Scientist: The target is a DUF2634 domain-containing protein from Bacteroidales.

Target sequence: MEKENFIRALEQICSEVDIEITTLDKLDNEIVQGNIQFRNENILVKFDTEEETPLMADFNILVQQLKKIRSYYKENNYEILAHDISRQVVSDIYQQSDMTEQELKMECDTFQKNMTLKSIEIFPNGFMLIYDIKFNKKLLYVQLNTTYSIEEITIN

Starting minibinder sequence: SEREYLKSLSDEELEEYLKNLIKEEGAKFESEEEMEDFIKETIYFFREEGILMVMLAIYLIKNALKN

Folding the sequences together gives this model.
């Protein structure tokens, strides 16, 4: 089966960079998803080449991006990024805020406590982080560039 | 402050506040049941997690729940 050969090849590419990915499924020509263990959590990963007729090399670029963001997170940057995200969201929620720095920190800590990373979508030029925020099935969508700077945050 | 005002409301008063805000802002829900669930969940998490949940709900009504 061409699909099964593709999945096996992609699993091998992931394994070569010490990424154990499971439950790989090809959603369409340009999008493949699977699961990894990250910080003792099961995280959905979606590779989106943004190419109509992608080659395996196009997916390999995305696997290298996954390797890099995983390494970035191991250096305590997971918590730093989560805090930066929470600060931006809380600032947007409390527009025209007259909050003291202490009040802002308390609200950011509360928001950050309720954030749970659910999935990472990987594109050639960046990432979409998707968090559960423990409210009304809403998800927090955080667009990052390849240097892990926040480009956009939306809640849907 | 708005936060202190919202904290002073009973559940029934807060429900009415949110319903009026939804109407005023033109927020869209797939059904009235979905709207009622959103409001009930907001009040529940407000009492459990604090004022941030109400402020988040207001933010969503004003910004994200529009077509």
């Amino acid at each position: 089966m061409e699909k099964e050969n593709f999945i096996r090849a992609l699993e091998q590419i992931c394994s070569e960079v010490d990424i154990e990915i499971t439950t790989l499924d090809k959603l369409d020509n340009e999008i493949v998803q699977g699961n990894i263990q990250f910080r003792n959590e099961n995280i959905l990963v979606k590779f989106d080449t943004e190419e109509e007729t992608p080659l395996m090399a196009d997916f390999n670029i995305l696997v290298q991006q996954l390797k890099k963001i995983r390494s970035y997170y191991k250096e305590n940057n997971y918590e730093i990024l989560a805090h930066d995200i929470s600060r931006q969201v809380v600032s947007d929620i409390y527009q025209q805020s007259d909050m003291t720095e202490q009040e802002l920190k308390m609200e950011c800590d509360t928001f950050q406590k309720n954030m749970t990373l659910k999935s990472i979508e990987i594109f050639p030029n960046g990432f979409m982080l998707i968090y559960d925020i423990k409210f009304n099935k809403k998800l927090l969508y955080v667009q990052l560039n390849t240097t892990y700077s926040i480009e956009e945050i939306t809640i849907n | 402050s708005e936060r202190e005002y919202l904290k002073s409301l009973s559940d029934e008063e807060l429900e009415e506040y949110l319903k009026n805000l939804i109407k005023e802002e033109g927020a869209k829900f797939e059904s009235e049941e979905e709207m009622e669930d959103f409001i009930k969940e907001t009040i529940y998490f407000f009492r459990e997690e604090g004022i941030l949940m109400v402020m988040l709900a207001i933010y969503l009504i004003k910004n994200a729940l529009k077509n």

The structures and outcomes we discuss are all model predictions, untested by experiment.

Is Leu52Arg in the binder likely to gain or lose affinity?

Colleague: It is likely to lose affinity. Leu52, in the binder's fourth helix, rests against target Tyr94, Thr110 and Phe111. Arginine keeps only Thr110, and binder Glu41 loses its hydrogen bond to the backbone of target Asn136. A charged side chain probably suits this aromatic patch poorly, so the starting design remains the parent sequence.

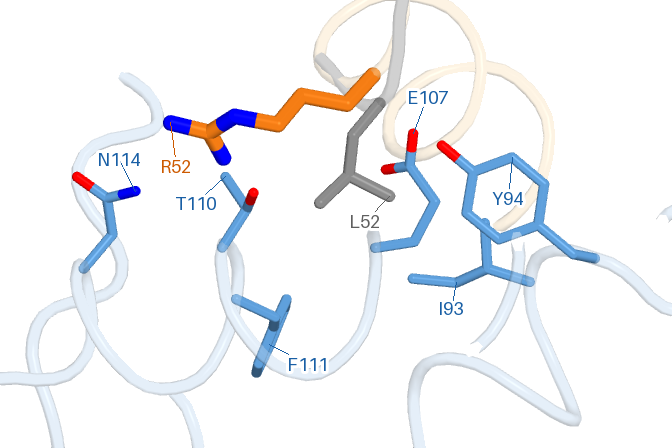
Leu52Arg, with the old side chain in gray, the new one in orange and target residues, including Tyr94, Thr110 and Phe111, in blue. These views use one predicted model apiece and draw its polar contacts as dashes; only those that persist from model to model count as bonds in the text.

Scientist: Does Ala64Ser enhance binding?

Colleague: No, predicted binding is essentially unaltered. Ala64, late in the fourth helix, only grazes target Ile155, and serine makes no lasting contact. There seems to be little to lose here, and alanine stays.

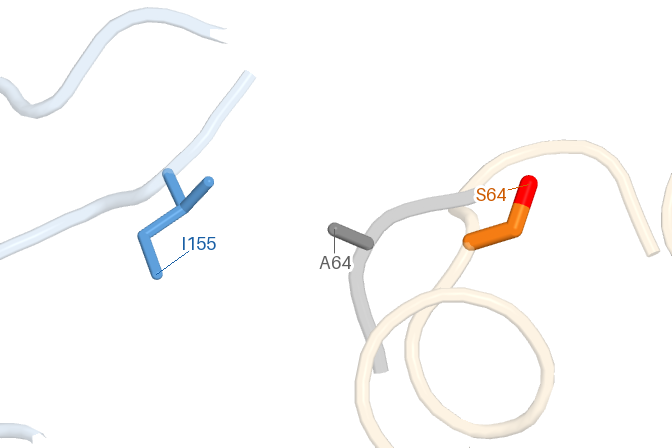
Ala64Ser beside target Ile155.

Scientist: Should Met53Ala bind worse than the parent sequence?

Colleague: No, it should bind better. Methionine, in the fourth helix, only brushes target Asn114, whereas alanine sits against target Phe135. Binder Glu49 and Leu52 also reach that ring, while binder Phe38 and Glu41 leave it. The smaller side chain may let the helix settle closer. This design becomes the parent sequence.

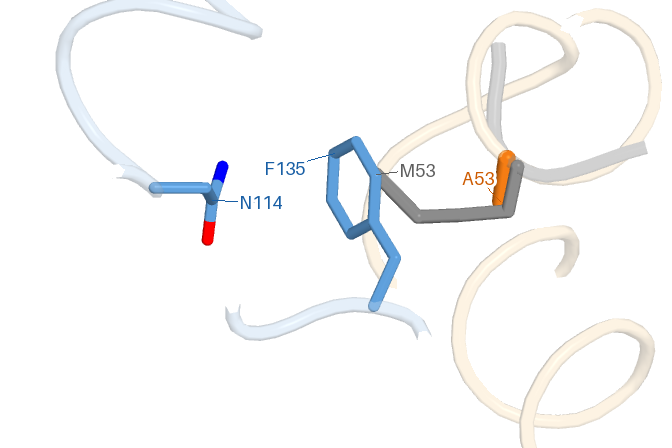
Met53Ala with target Asn114 and Phe135.

Scientist: How is affinity likely to change with Leu52Ile + Val54Leu?

Colleague: It is likely to rise. Ile52 keeps leucine's contacts with target Tyr94, Thr110, Phe111 and Phe135, and trades target Glu107 for Ile93, a more natural partner for a hydrocarbon side chain. Binder position 54 has no steady contact with either residue in place. Better hydrophobic fit at 52 is a plausible cause, but the substitutions came together, and both are carried forward.

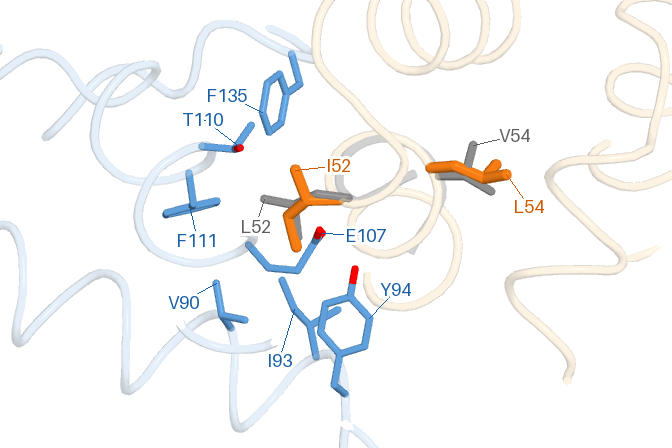
Leu52Ile + Val54Leu with target Ile93, Tyr94, Glu107, Thr110, Phe111 and Phe135.

Scientist: Is binding enhanced by Met55Gln + Leu56Phe?

Colleague: No, it is predicted to stay about level. In the fourth helix, Gln55 leans on target Tyr94 as methionine does. Phe56 keeps leucine's target partners, Ile93 and Ile133, and adds Phe111, Phe135, Asn136 and Ile155. The contacts don't explain why that wider reach brings no gain, and neither substitution is kept.

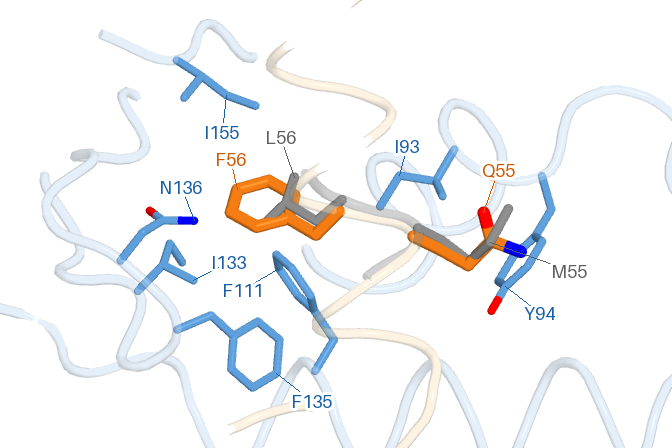
Met55Gln + Leu56Phe with target Ile93, Tyr94, Phe111, Ile133 and Phe135.

Scientist: Would you expect Ala53Val to bind worse than the parent sequence?

Colleague: No, I expect about the same. Valine meets target Phe135 just as alanine does. Binder Leu56 gains contact with that ring while binder Glu49 loses it. There appears to be room for a slightly larger side chain, but no reward, so Ala53 stays.

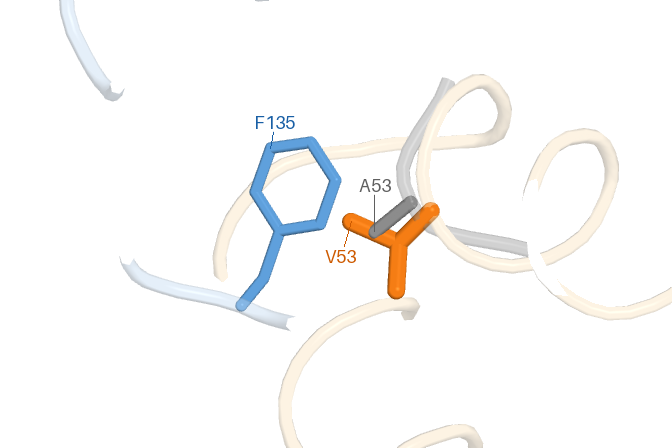
Ala53Val against target Phe135.

Scientist: Is Phe45Trp + Leu60Glu likely to gain or lose affinity?

Colleague: Likely neither. In the binder's third helix, Trp45 lies against target Lys134 and Phe135, like phenylalanine. In the fourth, Glu60 gives up leucine's hydrophobic contact with target Ile155, instead hydrogen bonding to target Asn136 and touching Lys138. The substitutions could each be neutral or could cancel out. The parent sequence is unchanged.

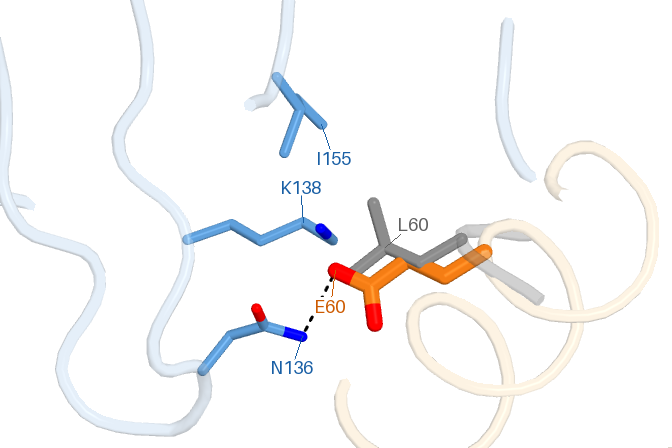
Leu60Glu with target Asn136, Lys138 and Ile155.

Scientist: Does Glu49Asp + Ala53Pro enhance binding?

Colleague: No, predicted binding is diminished. Glu49, in the third helix, forms a salt bridge with target Lys113 and a hydrogen bond with Asn114. The shorter aspartate loses both and pairs with target Lys134. Pro53 still touches target Phe135, but binder Ile52 slips off target Ile93 and Thr110. Proline lacks a backbone NH and may distort the helix, though either substitution could contribute. Both are dropped.

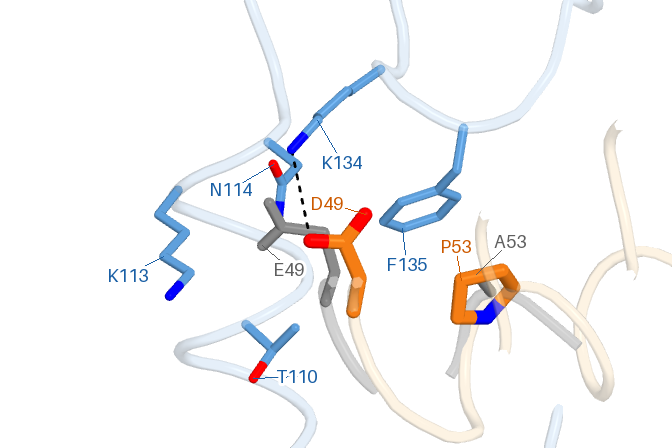
Glu49Asp + Ala53Pro with target Lys113, Asn114, Lys134 and Phe135.

Scientist: Should Phe45Trp + Ala64Val bind worse than the parent sequence?

Colleague: No, it should bind better. Trp45 keeps phenylalanine's contacts with target Lys134 and Phe135 and adds a hydrogen bond to the Lys134 backbone. The indole NH can donate such a bond, which a phenyl ring cannot. Val64 only skims target Ile155 and Asn156. The bond may explain the gain, but tryptophan brought neither bond nor gain alongside Leu60Glu, so the credit is uncertain. Both substitutions join the parent sequence.

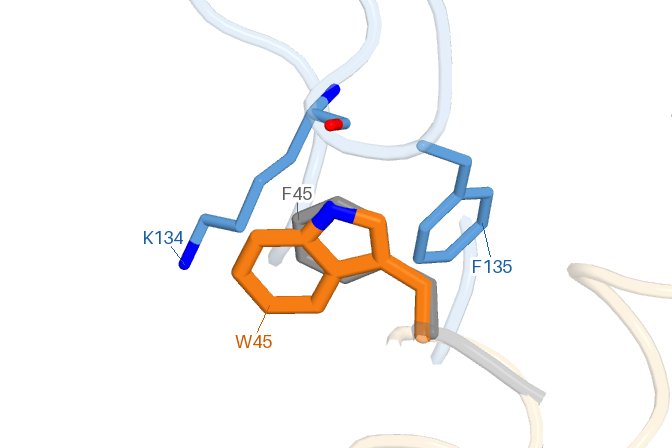
Phe45Trp with target Lys134 and Phe135.

Scientist: What is likely to happen to affinity with Glu41His + Leu60Ile?

Colleague: It probably holds. Glu41, in the third helix, hardly meets the target, whereas histidine hydrogen bonds to the backbone of target Lys134 and Phe135. Ile60 retains leucine's contacts with target Lys138 and Ile155 and adds Asn136. The new bonds may merely replace bonds to water, and the pair is not kept.

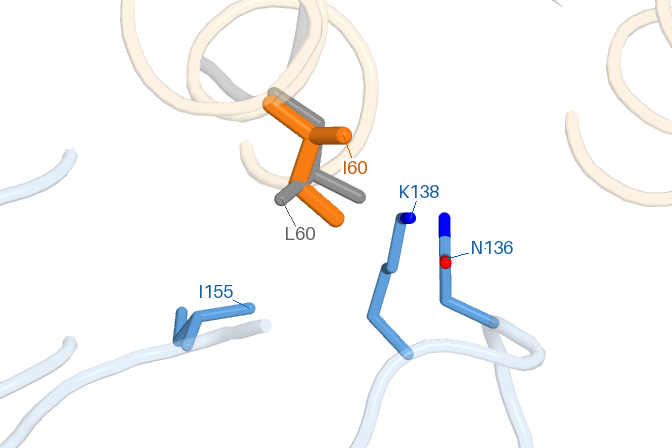
Leu60Ile with target Asn136, Lys138 and Ile155.

Scientist: Is binding enhanced by Asn20Asp + Trp45Asn?

Colleague: No, it is predicted to weaken. Position 20, in the binder's second helix, makes no lasting target contact before or after. Asn45 touches target Phe135 and hydrogen bonds to its backbone, but loses tryptophan's packing and hydrogen bond at target Lys134. Removing the broad ring is the likelier cause, and the parent sequence stands.

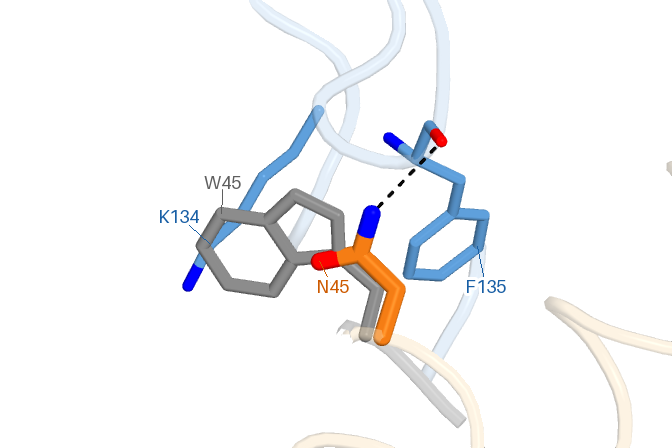
Trp45Asn with target Lys134 and Phe135.

Scientist: Should Trp45Asn alone bind worse than the parent sequence?

Colleague: Yes, worse in the prediction, so this substitution is enough to cause a loss. Asparagine again holds target Phe135 and lets go of Lys134, and binder Ile52 loses target Phe111. A backbone hydrogen bond apparently cannot make up for the missing aromatic surface. Trp45 stays.

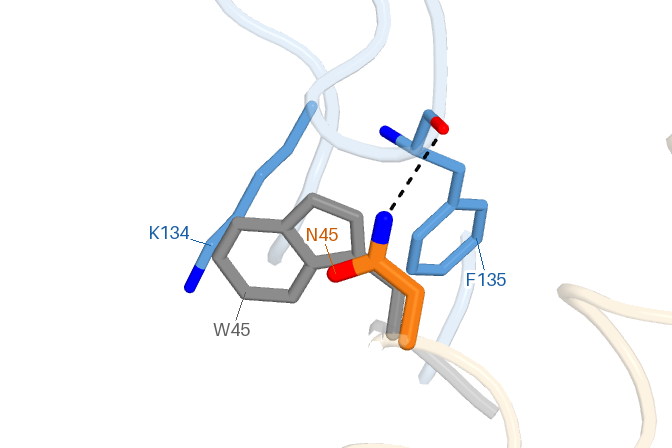
Trp45Asn on its own, beside target Lys134 and Phe135.

Scientist: Is Arg3Met + Trp45Asp likely to gain or lose affinity?

Colleague: It is likely to lose a great deal. Arg3, in the binder's first helix, lies on target Tyr94, hydrogen bonds to Ser97 and forms a salt bridge with Glu103. Methionine keeps only Tyr94. Asp45 touches target Phe135 but loses Lys134, and the salt bridge from binder Glu49 shifts from target Lys113 to Lys134. Losing both the polar anchor and the ring probably adds up, though their shares are unknown. Neither substitution is kept.

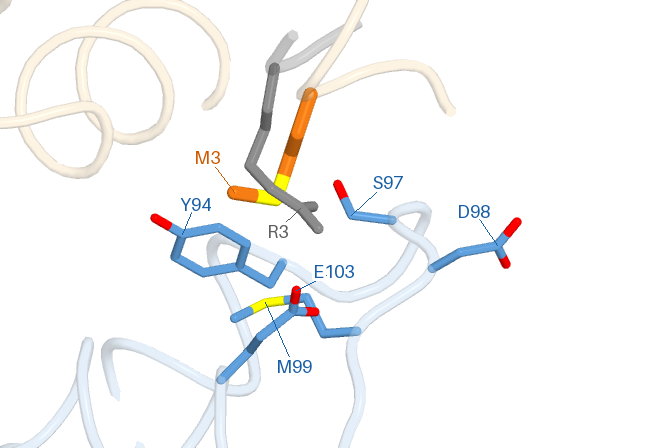
Arg3Met with target Tyr94, Ser97 and Glu103.

Scientist: Does Glu49Tyr + Ala53Ile enhance binding?

Colleague: No, predicted binding is greatly diminished. Tyr49 still touches target Asn114, but lacks glutamate's hydrogen bond to it and the salt bridge to target Lys113. Ile53 stays on target Phe135, yet binder Trp45 loses its hold on both that ring and Lys134. The added bulk may crowd tryptophan away from this loop. The parent sequence keeps Glu49 and Ala53.

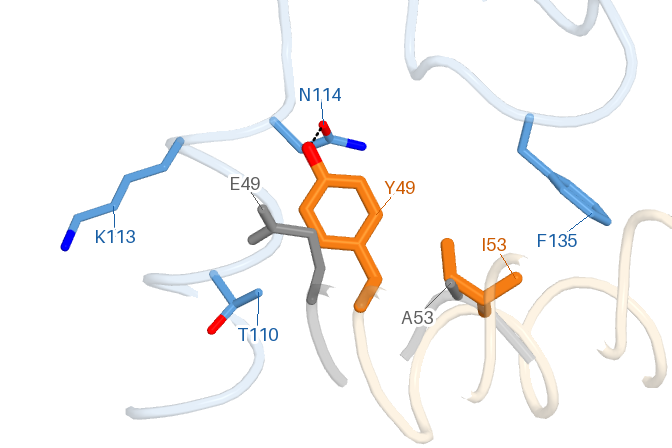
Glu49Tyr + Ala53Ile with target Lys113, Asn114 and Phe135.

Scientist: Would you expect Glu49Asp + Leu65Tyr to bind worse than the parent sequence?

Colleague: No, about the same is expected. Asp49 again exchanges target Lys113 and Asn114 for a salt bridge with Lys134, this time staying against Phe135. Tyr65, in the binder's tail, rests on target Lys138, which leucine only grazes. That points to proline as the problem in the earlier aspartate design, unless tyrosine compensates here. The pair is not carried forward.

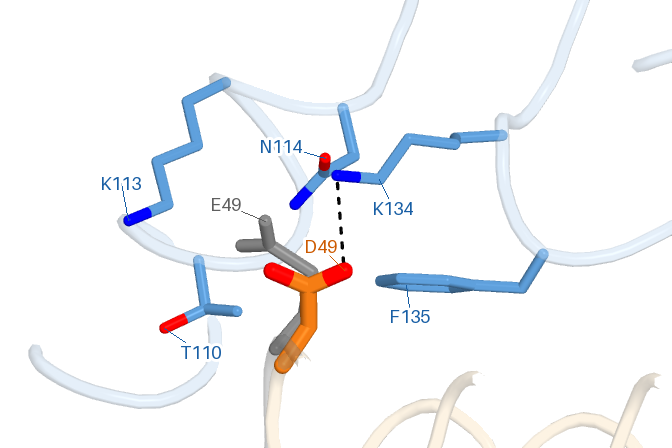
Glu49Asp with target Lys113, Asn114, Lys134 and Phe135.

Scientist: Is Phe46Tyr likely to gain or lose affinity?

Colleague: Likely neither. Position 46 is in the third helix beside Trp45, but neither ring makes a steady target contact, so the added hydroxyl seems to have nothing there to bind. Phenylalanine stays.

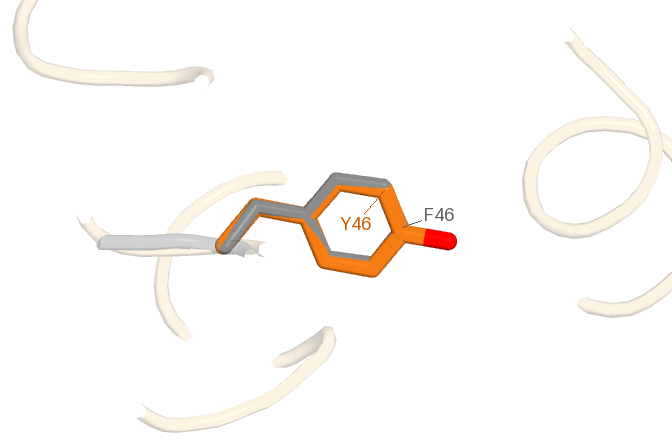
Phe46Tyr, with no target residue close enough to be drawn.

Scientist: Which design is best overall?

Colleague: The one carrying Phe45Trp + Leu52Ile + Met53Ala + Val54Leu + Ala64Val. It is predicted to bind far better than the starting design, and its interface is modelled with confidence.

Its sequence is: SEREYLKSLSDEELEEYLKNLIKEEGAKFESEEEMEDFIKETIYWFREEGIIALMLAIYLIKNVLKN

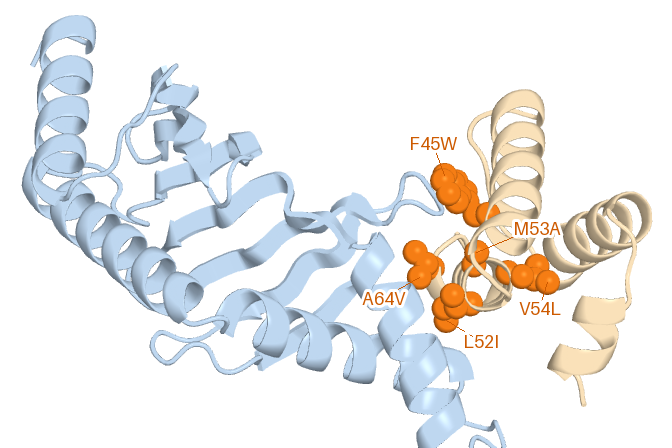
The whole final complex, with the target in pale blue, the binder in pale orange and side chains that differ from the start as orange spheres.

Scientist: What does this target want from a binder?

Colleague: The predictions favor a hydrophobic face on the fourth helix. Binder Ile52 sits at its center, against target Val90, Ile93, Tyr94, Thr110, Phe111 and Phe135, with a small residue, alanine or valine, at 53. Binder Met55, Leu56 and Tyr59 cover target Asp92 to Tyr94, and Leu60, which appears more tolerant of change, reaches target Lys138 and Ile155.

Around that face, they favor a large aromatic at binder position 45, with tryptophan bonding to the backbone of target Lys134. They also favor an acid at 49 near target Lys113 or Lys134, and probably arginine at 3 for target Ser97 and Glu103.

They argue against arginine at 52, methionine at 53 and small polar residues at 45. Proline or isoleucine at 53 and tyrosine at 49 are also suspect, though seen only in pairs. Extra contacts alone, as at 41 and 56, are no assurance of better predicted binding.